Scientist: Which surface does the binder cover? Our target is a phage head-tail joining protein, or possibly one domain of it.

Target sequence: MAGGRLSDRIRVQRMVREGSTITGWADLELTPGVPLVLWADMNETPGGDTTVGGRQEAARQATIRLRATMPAYQVEASDRIVARGAVWKIRGAPAQSEARADVLVIACEEWVQPPDFGD

Starting minibinder: PSEEVSAAYEFLDILASPAPREEKREAWRRFVELVRRVAEEDGGPEIFNQFNLDPDDYDNLDYLYYILAFLFKRNGLDVEEAEELLRRLARERQ

The two are predicted to dock like this:
Amino acid sequence: MAGGRLSDRIRVQRMVREGSTITGWADLELTPGVPLVLWADMNETPGGDTTVGGRQEAARQATIRLRATMPAYQVEASDRIVARGAVWKIRGAPAQSEARADVLVIACEEWVQPPDFGD
Amino acid sequence: PSEEVSAAYEFLDILASPAPREEKREAWRRFVELVRRVAEEDGGPEIFNQFNLDPDDYDNLDYLYYILAFLFKRNGLDVEEAEELLRRLARERQ
């Protein structure tokens, strides 16, 4: 029982580039036509406030726990997570749990105004 | 209706049932062996060679999802149906 229930379904997105230019974000696929989706235990905490142009923006923080399996190892620090109706920016590289070697832990922060997909 | 899709439903039925753990482990082993044969014959995803398919992984929903997605897709079935089956399984096992 790797850190609780794995009741959350998460998708992973990765930047799309043309040369050095980022043109958008796309669902990462494990195999062609099959998006990289993972079952996870997601725990949210209230985020700190971020001030932008004199406006206060609240961003939630979350810890995501996953089974340490080959699909989960595809996730990189520069990716973003789509879960619970929100987009989450990954903070740092996914890491094995100190308590369980078969669990990966991802720290993330809600991306309150995520860039549009480059559909 | 292929034998491989029928085998998938049979395994999922066993997994969702009150069957003893050892019966579920045996069913998983048989099901995985069938999937590996199908993938090898059809040139399926090499990612299955990288899965840790220990008998104690019979309830690993990530492995199950990719196996079902492979089998459903090659049989013309909707991969979202595999997703829904596993969502029900996940809720029942909570």
């Amino acid at each position: 029982m790797a850190g609780g229930r794995l009741s959350d379904r998460i998708r992973v997105q990765r930047m799309v580039r043309e040369g050095s230019t980022i043109t958008g974000w796309a669902d990462l696929e494990l195999t062609p036509g099959v998006p990289l989706v993972l079952w996870a235990d997601m725990n949210e905490t209230p985020g700190g406030d971020t001030t932008v142009g004199g406006r206060q923006e609240a961003a939630r923080q979350a810890t995501i726990r996953l089974r340490a399996t080959m699909p989960a190892y595809q996730v990189e620090a520069s990716d973003r997570i789509v879960a619970r109706g929100a987009v989450w920016k990954i903070r740092g590289a996914p890491a094995q749990s100190e308590a369980r070697a078969d669990v990966l832990v991802i720290a993330c922060e809600e991306w309150v105004q995520p860039p549009d997909f480059g559909d | 209706p292929s034998e491989e899709v029928s085998a998938a439903y049979e395994f999922l039925d066993i997994l969702a049932s009150p069957a003893p753990r050892e019966e579920k482990r045996e069913a998983w082993r048989r099901f995985v062996e069938l999937v590996r044969r199908v993938a090898e014959e059809d040139g399926g995803p090499e990612i299955f060679n990288q899965f840790n398919l220990d008998p104690d992984d019979y309830d690993n929903l990530d492995y199950l999802y990719y196996i079902l997605a492979f089998l459903f897709k090659r049989n013309g079935l909707d991969v979202e149906e595999a997703e829904e089956l596993l969502r029900r399984l996940a809720r029942e096992r909570q």

Colleague: It covers a mixed patch of strands and loops. The target's Val37, Leu38 and Trp39 form a hydrophobic stretch, with Leu30, Val34, Met70 and Pro71 also in the patch and positive charges at Arg9 and Arg67. The binder meets it mainly with helices 4 and 5. All structures, and all verdicts on whether a swap helps binding, are computed rather than measured.

Scientist: Does binding rise after the binder swaps p.Asp57Gln/p.Asp62Val?

Colleague: No, it is predicted to fall. Loop residue Asp57 forms a salt bridge with the target's Arg67. Asp62, in helix 4, pairs with target Arg9 and hydrogen-bonds to the Trp39 backbone. The variant has no reliable placement, and neither swap can be blamed individually.

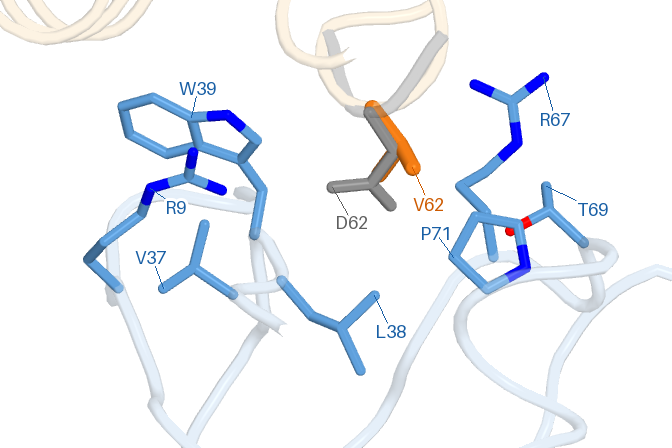
p.Asp62Val laid onto the earlier pose near target Arg9, Leu38 and Trp39, with the old side chain gray, the new orange and target residues blue. Each close-up shows one of several predicted models, with close polar atoms joined by dashes; a bond that most other predictions lack is treated as absent in the text.

Scientist: If p.Leu61Pro were built, would it beat the running best?

Colleague: Probably not; it is predicted to fall short. Leu61 rests against the target's Trp39, and with proline the docking becomes uncertain. Proline may disturb helix 4 in this sequence.

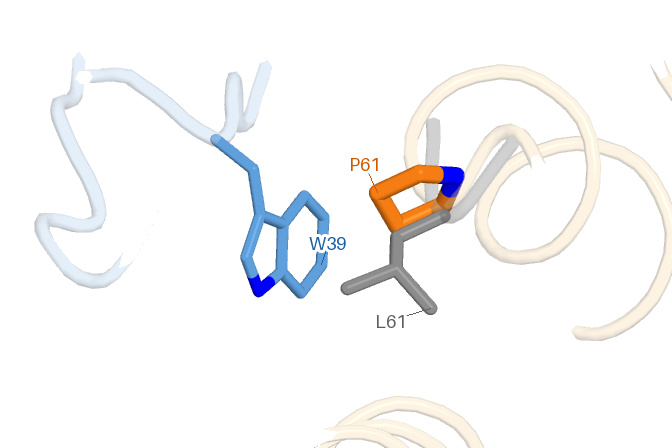
p.Leu61Pro beside target Trp39.

Scientist: Is p.Asp62Arg a stronger binder, a weaker one, or no change?

Colleague: Weaker, by prediction, with no dependable pose. Arginine puts a long, positive side chain where aspartate pairs with the target's Arg9, so repulsion and crowding are plausible causes.

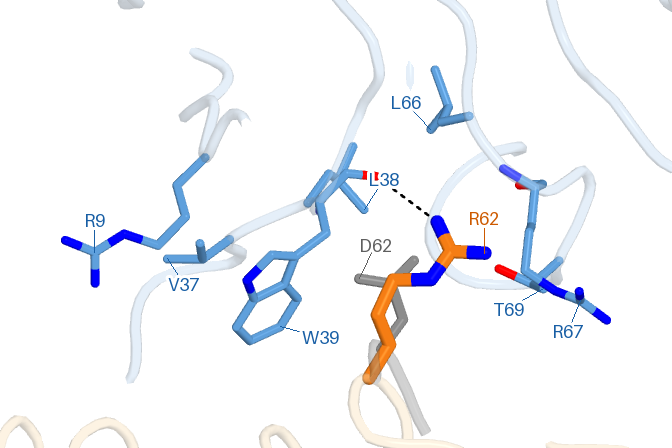
p.Asp62Arg near target Arg9, Leu38 and Trp39.

Scientist: Does p.Leu86Glu raise binding?

Colleague: No, modelled binding drops. Leu86, in helix 5, only grazes the target's Trp39, yet the variant cannot be placed reliably. That light contact explains little; perhaps the spot needs to stay nonpolar.

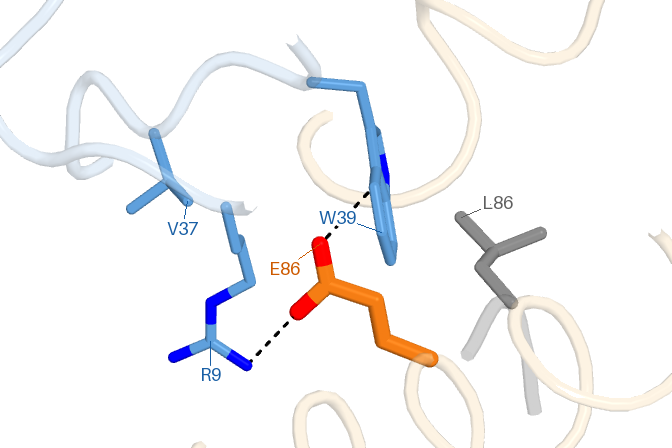
p.Leu86Glu near target Arg9, Val37 and Trp39.

Scientist: Would p.Asp57Gln/p.Leu86Val outdo the running best?

Colleague: Most likely, yes; it is predicted to bind better, and both swaps carry forward. Gln57 trades the salt bridge to target Arg67 for a hydrogen bond, and binder Asn60 now lies against that arginine. Val86 still just brushes target Trp39. The credit cannot be divided, though the result casts suspicion on Val62 in the first round.

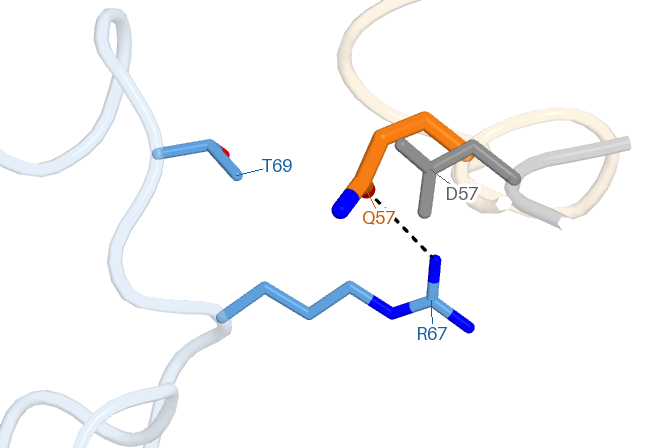
p.Asp57Gln with target Arg67 and Thr69.

Scientist: How would you class p.Asp62Ser: stronger, weaker or unchanged?

Colleague: Stronger in the prediction, so it joins the running best. Serine gives up the salt bridge to target Arg9, but keeps the Leu38 contact and the Trp39 backbone hydrogen bond, and adds Pro71. Binder Tyr65 gains a hydrogen bond to the target's Pro35 backbone, though some contacts elsewhere go. A small polar side chain seems to let helix 4 settle better.

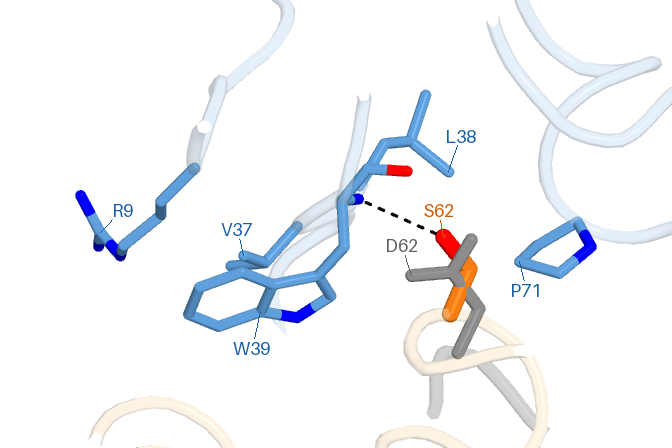
p.Asp62Ser among target Arg9, Leu38, Trp39 and Pro71.

Scientist: Does binding go up with p.Tyr65Met/p.Arg87Trp?

Colleague: No, computed binding falls sharply, and the pose is uncertain. Methionine lacks the ring that Tyr65 lays against target Val34, Val37 and Trp39, and cannot replace its hydrogen bond. Tryptophan removes a like charge beside target Arg9 but adds bulk. Either could be responsible.

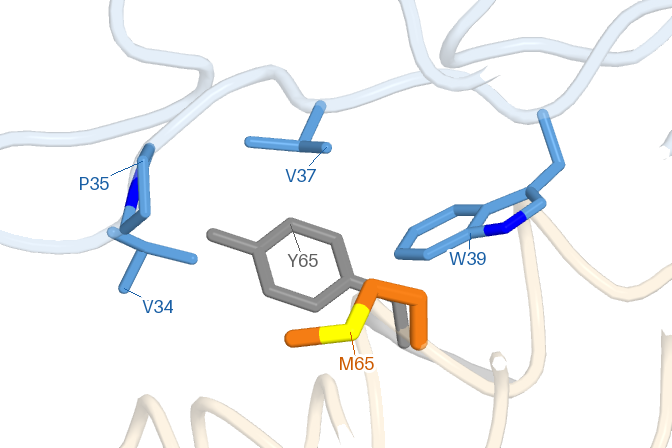
p.Tyr65Met near target Val34, Pro35, Val37 and Trp39.

Scientist: Suppose p.Tyr63Asn/p.Arg87Leu were made. Would it win?

Colleague: Probably not; it is expected to fall far short. Tyr63 leans on the target's Thr69 and Pro71, whereas asparagine makes no lasting contact, and binder Asn60 loses its hydrogen bond to Thr69. Leu87 still touches target Arg9. Losing the ring may matter, but it isn't tested alone.

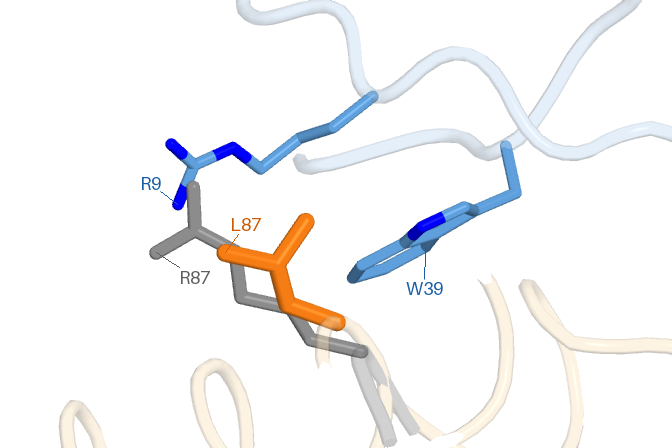
p.Arg87Leu beside target Arg9 and Trp39.

Scientist: Stronger, weaker or the same for p.Phe51Tyr/p.Arg87Asp?

Colleague: A predicted stronger binder, and both swaps stay in the running best. Asp87 turns a like-charge encounter with target Arg9 into a salt bridge and hydrogen-bonds to Trp39. Binder Glu83 gains a salt bridge to target Arg11, and Glu84 one to Arg9. Loop residue 51 goes from grazing target Pro71 to no stable contact. Charge matching is the likelier explanation, although the swaps come together.

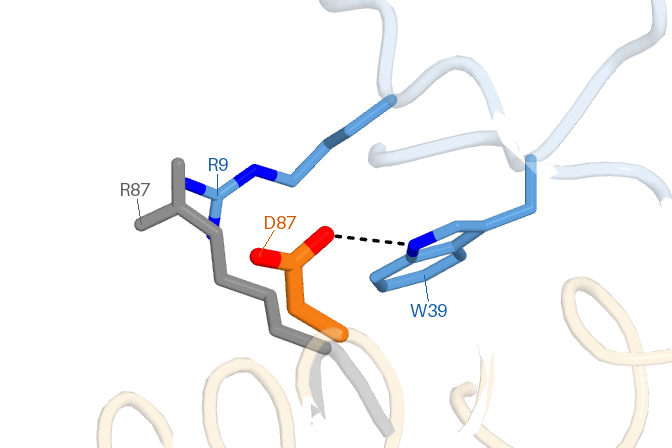
p.Arg87Asp with target Arg9 and Trp39.

Scientist: Does p.Ser62Val improve binding?

Colleague: No, the prediction is a decline. Valine still touches target Leu38 and Pro71, but has no hydroxyl, and the hydrogen bond to the Trp39 backbone disappears. So do those from binder Gln57 and Asn60. This suggests position 62 needs a polar group as well as small size.

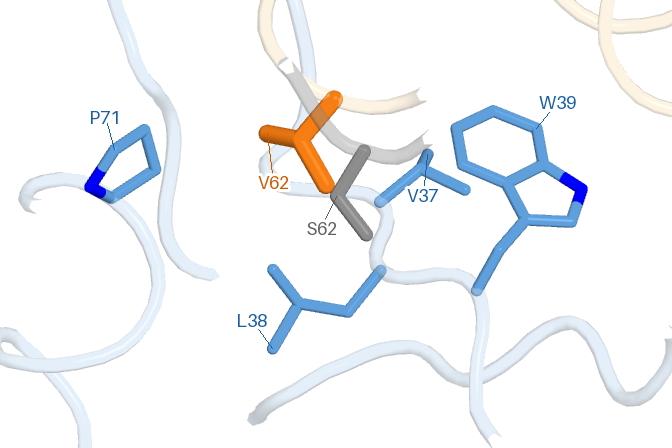
p.Ser62Val near target Leu38, Trp39 and Pro71.

Scientist: Would a p.Glu83Trp/p.Ala90Leu variant bind better than the running best?

Colleague: Probably not; it is modelled as much weaker. Trp83 keeps contact with target Arg9 and Trp39 but forfeits glutamate's salt bridges to Arg9 and Arg11. Binder Glu84's bridge goes too. Leu90 reaches target Leu6, which alanine only skims. The added hydrophobic bulk apparently cannot replace the charge pairing.

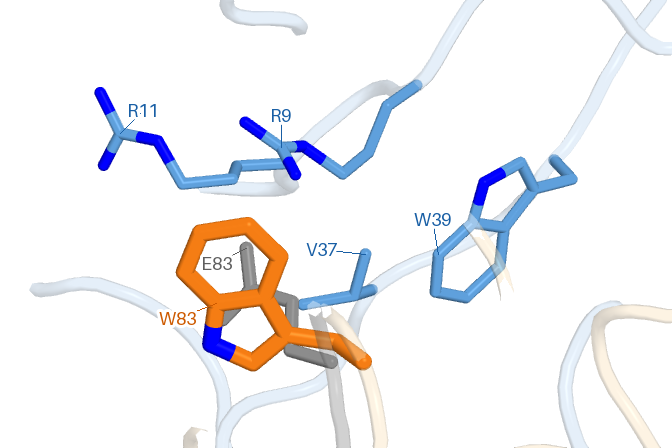
p.Glu83Trp among target Arg9, Arg11, Val37 and Trp39.

Scientist: Where does p.Glu83Leu/p.Glu84Lys belong: stronger, weaker or unchanged?

Colleague: With the predicted weaker binders. Both glutamates' salt bridges vanish. Leu83 still meets target Arg9 and Trp39, while Lys84 holds no target contact. Making helix 5 less acidic probably suits these arginines poorly.

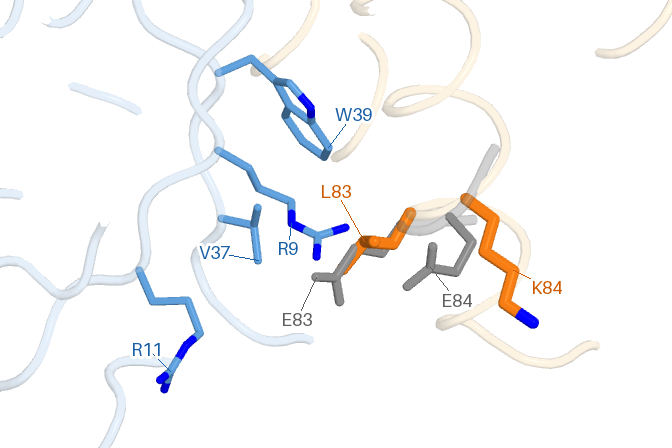
p.Glu83Leu/p.Glu84Lys near target Arg9, Arg11, Val37 and Trp39.

Scientist: Does binding rise with p.Leu61Pro/p.Tyr66Phe?

Colleague: No, it is predicted to stay about flat, so the running best stands. Pro61 keeps target Trp39 and adds Leu6; Phe66 keeps Leu30 and adds Pro71. Binder Lys73, however, loses its hydrogen bond to the target's Pro32 backbone. Proline is tolerated here, unlike in the second round, so its effect seems to depend on the surrounding sequence.

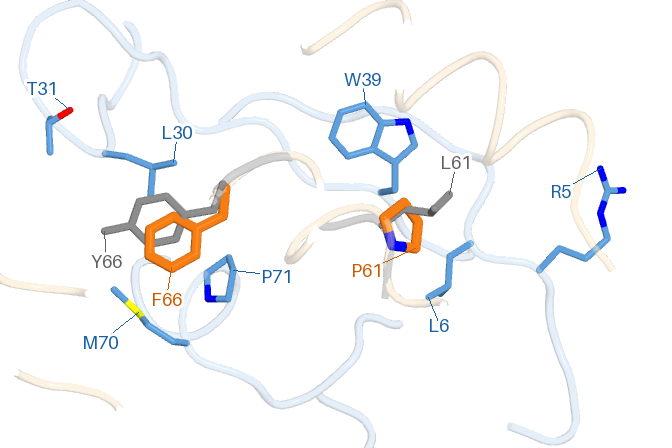
p.Leu61Pro/p.Tyr66Phe with target Leu6, Leu30, Trp39 and Pro71.

Scientist: Could p.Tyr65Leu beat the running best?

Colleague: Probably not; the predicted loss is large. Tyrosine touches target Val37 and Trp39 and hydrogen-bonds to the Pro35 backbone, while leucine merely grazes Val37. Binder Glu83 also loses its bridge to target Arg11. This single swap suggests that hydrophobicity is not enough without tyrosine's ring and hydroxyl.

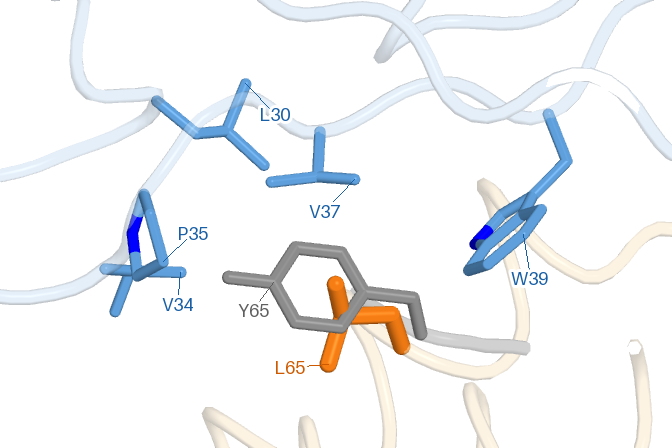
p.Tyr65Leu near target Pro35, Val37 and Trp39.

Scientist: Is p.Leu61Gln/p.Lys73Pro stronger, weaker or no different?

Colleague: Much weaker, as computed. Gln61 still lies against target Trp39. Pro73 loses lysine's hydrogen bond to the target's Pro32 backbone, and binder Glu84 loses its salt bridge. That hydrogen bond also goes in the flat p.Leu61Pro/p.Tyr66Phe round, so proline distorting helix 4 may matter more, though Gln61 could contribute.

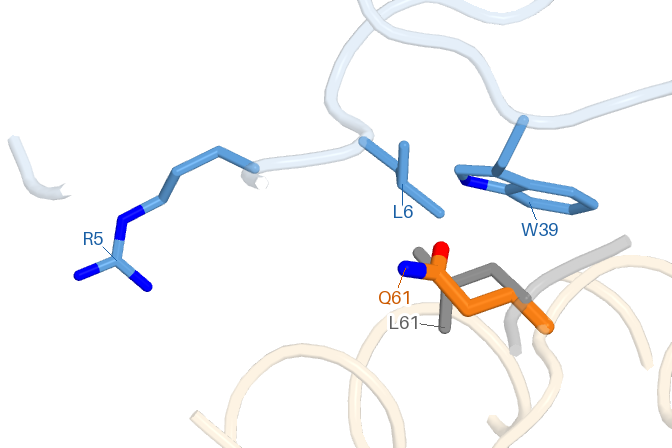
p.Leu61Gln near target Arg5, Leu6 and Trp39.

Scientist: Is binding higher after p.Gln50Ser?

Colleague: No, it is expected to stay about level, and the swap is not kept. In the running best this helix 3 position has no persistent target contact with either side chain.

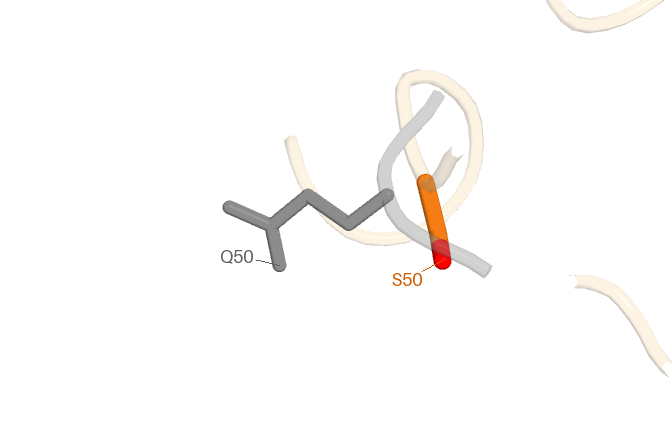
p.Gln50Ser, with no target residue close enough to be drawn.

Scientist: If built, would p.Ser62Gly/p.Tyr65Leu come out ahead?

Colleague: Probably not; it is predicted to trail badly, with no trustworthy pose. The swaps remove the side chains that hydrogen-bond to the target backbone at Trp39 and Pro35. Leu65 is already costly alone, so glycine's share is unknown.

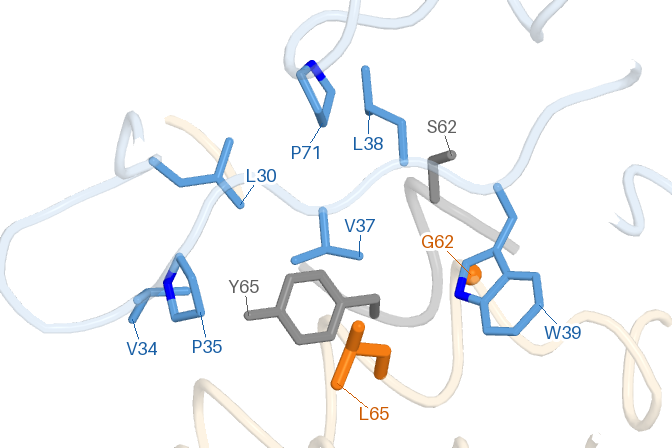
p.Ser62Gly/p.Tyr65Leu near target Pro35, Val37, Leu38 and Trp39.

Scientist: Stronger, weaker or unchanged for p.Leu61Ala/p.Tyr63Asp?

Colleague: Weaker in the model. Ala61 still touches target Trp39. Asp63 trades tyrosine's contact with target Pro71 for a hydrogen bond to Thr69, while binder Asn60 loses its own bond there and Asp59 its salt bridge to target Arg67. The new bond seems not to repay those losses.

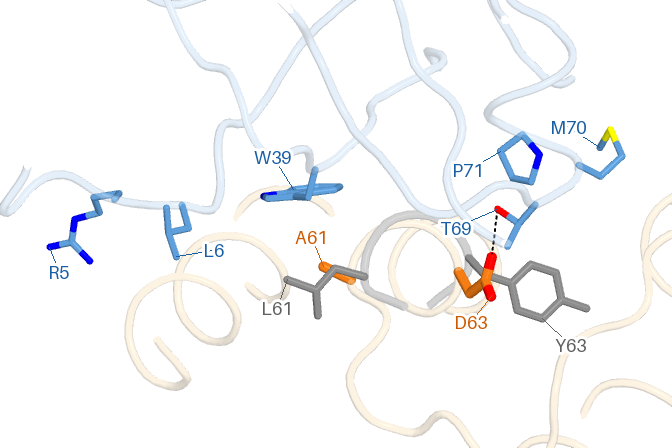
p.Leu61Ala/p.Tyr63Asp near target Trp39, Thr69 and Pro71.

Scientist: Does binding increase with p.Gln57Thr/p.Glu83Tyr?

Colleague: No, it is predicted to fall steeply. The shorter Thr57 loses the hydrogen bond to target Arg67. Tyr83 hydrogen-bonds to target Arg9 but cannot form salt bridges, and binder Glu84 and Asp87 lose their links to Arg9 and Trp39, respectively. Both swaps plausibly contribute.

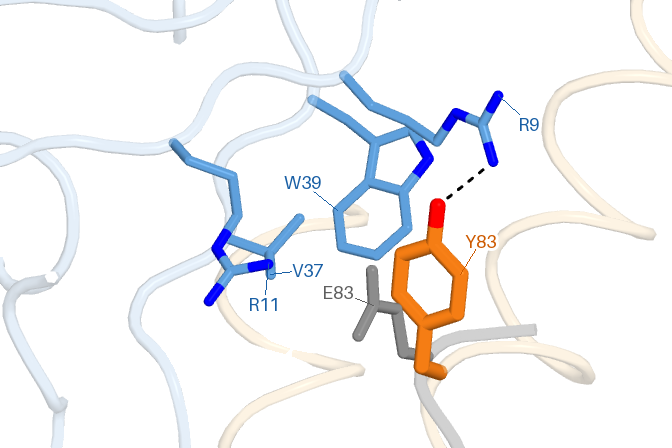
p.Glu83Tyr among target Arg9, Arg11, Val37 and Trp39.

Scientist: Which design is best overall?

Colleague: The one carrying p.Phe51Tyr/p.Asp57Gln/p.Asp62Ser/p.Leu86Val/p.Arg87Asp. It is predicted to bind far better than the start, with a confidently modelled interface.

Final sequence: PSEEVSAAYEFLDILASPAPREEKREAWRRFVELVRRVAEEDGGPEIFNQYNLDPDQYDNLSYLYYILAFLFKRNGLDVEEAEELVDRLARERQ

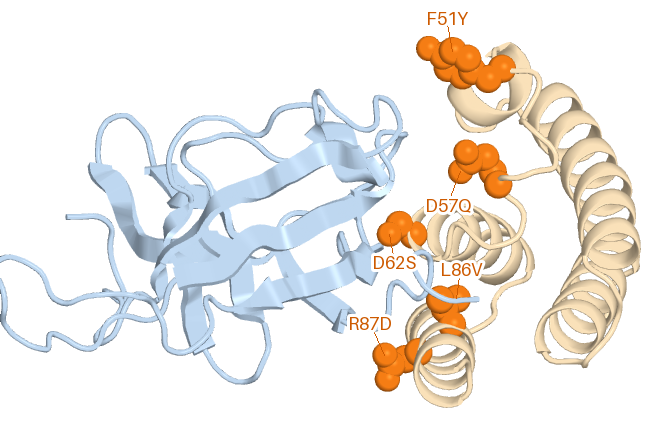
The final complex, with the target pale blue, the binder pale orange and side chains that differ from the start as orange spheres.

Scientist: So what does this target want from a binder?

Colleague: The predictions favor a helix 4 that hydrogen-bonds to the target's backbone: a small polar Ser62 for Trp39, and Tyr65 for Pro35, its ring against Val37 and Trp39. They favor an acidic helix 5, with Glu83, Glu84 and Asp87 facing target Arg9, and Glu83 also reaching Arg11. Binder Gln57, Asp59 and Asn60 supply polar partners for target Arg67 and Thr69, while aromatic residues at binder positions 63 and 66 cover target Pro71 and Leu30. Position 86 appears to prefer a nonpolar side chain.

They argue against valine or arginine at binder position 62, leucine at 65, and glutamate at 86. From paired swaps, and so less firmly, they also discourage giving up Glu83's charge, shrinking Tyr63, or putting proline at 73.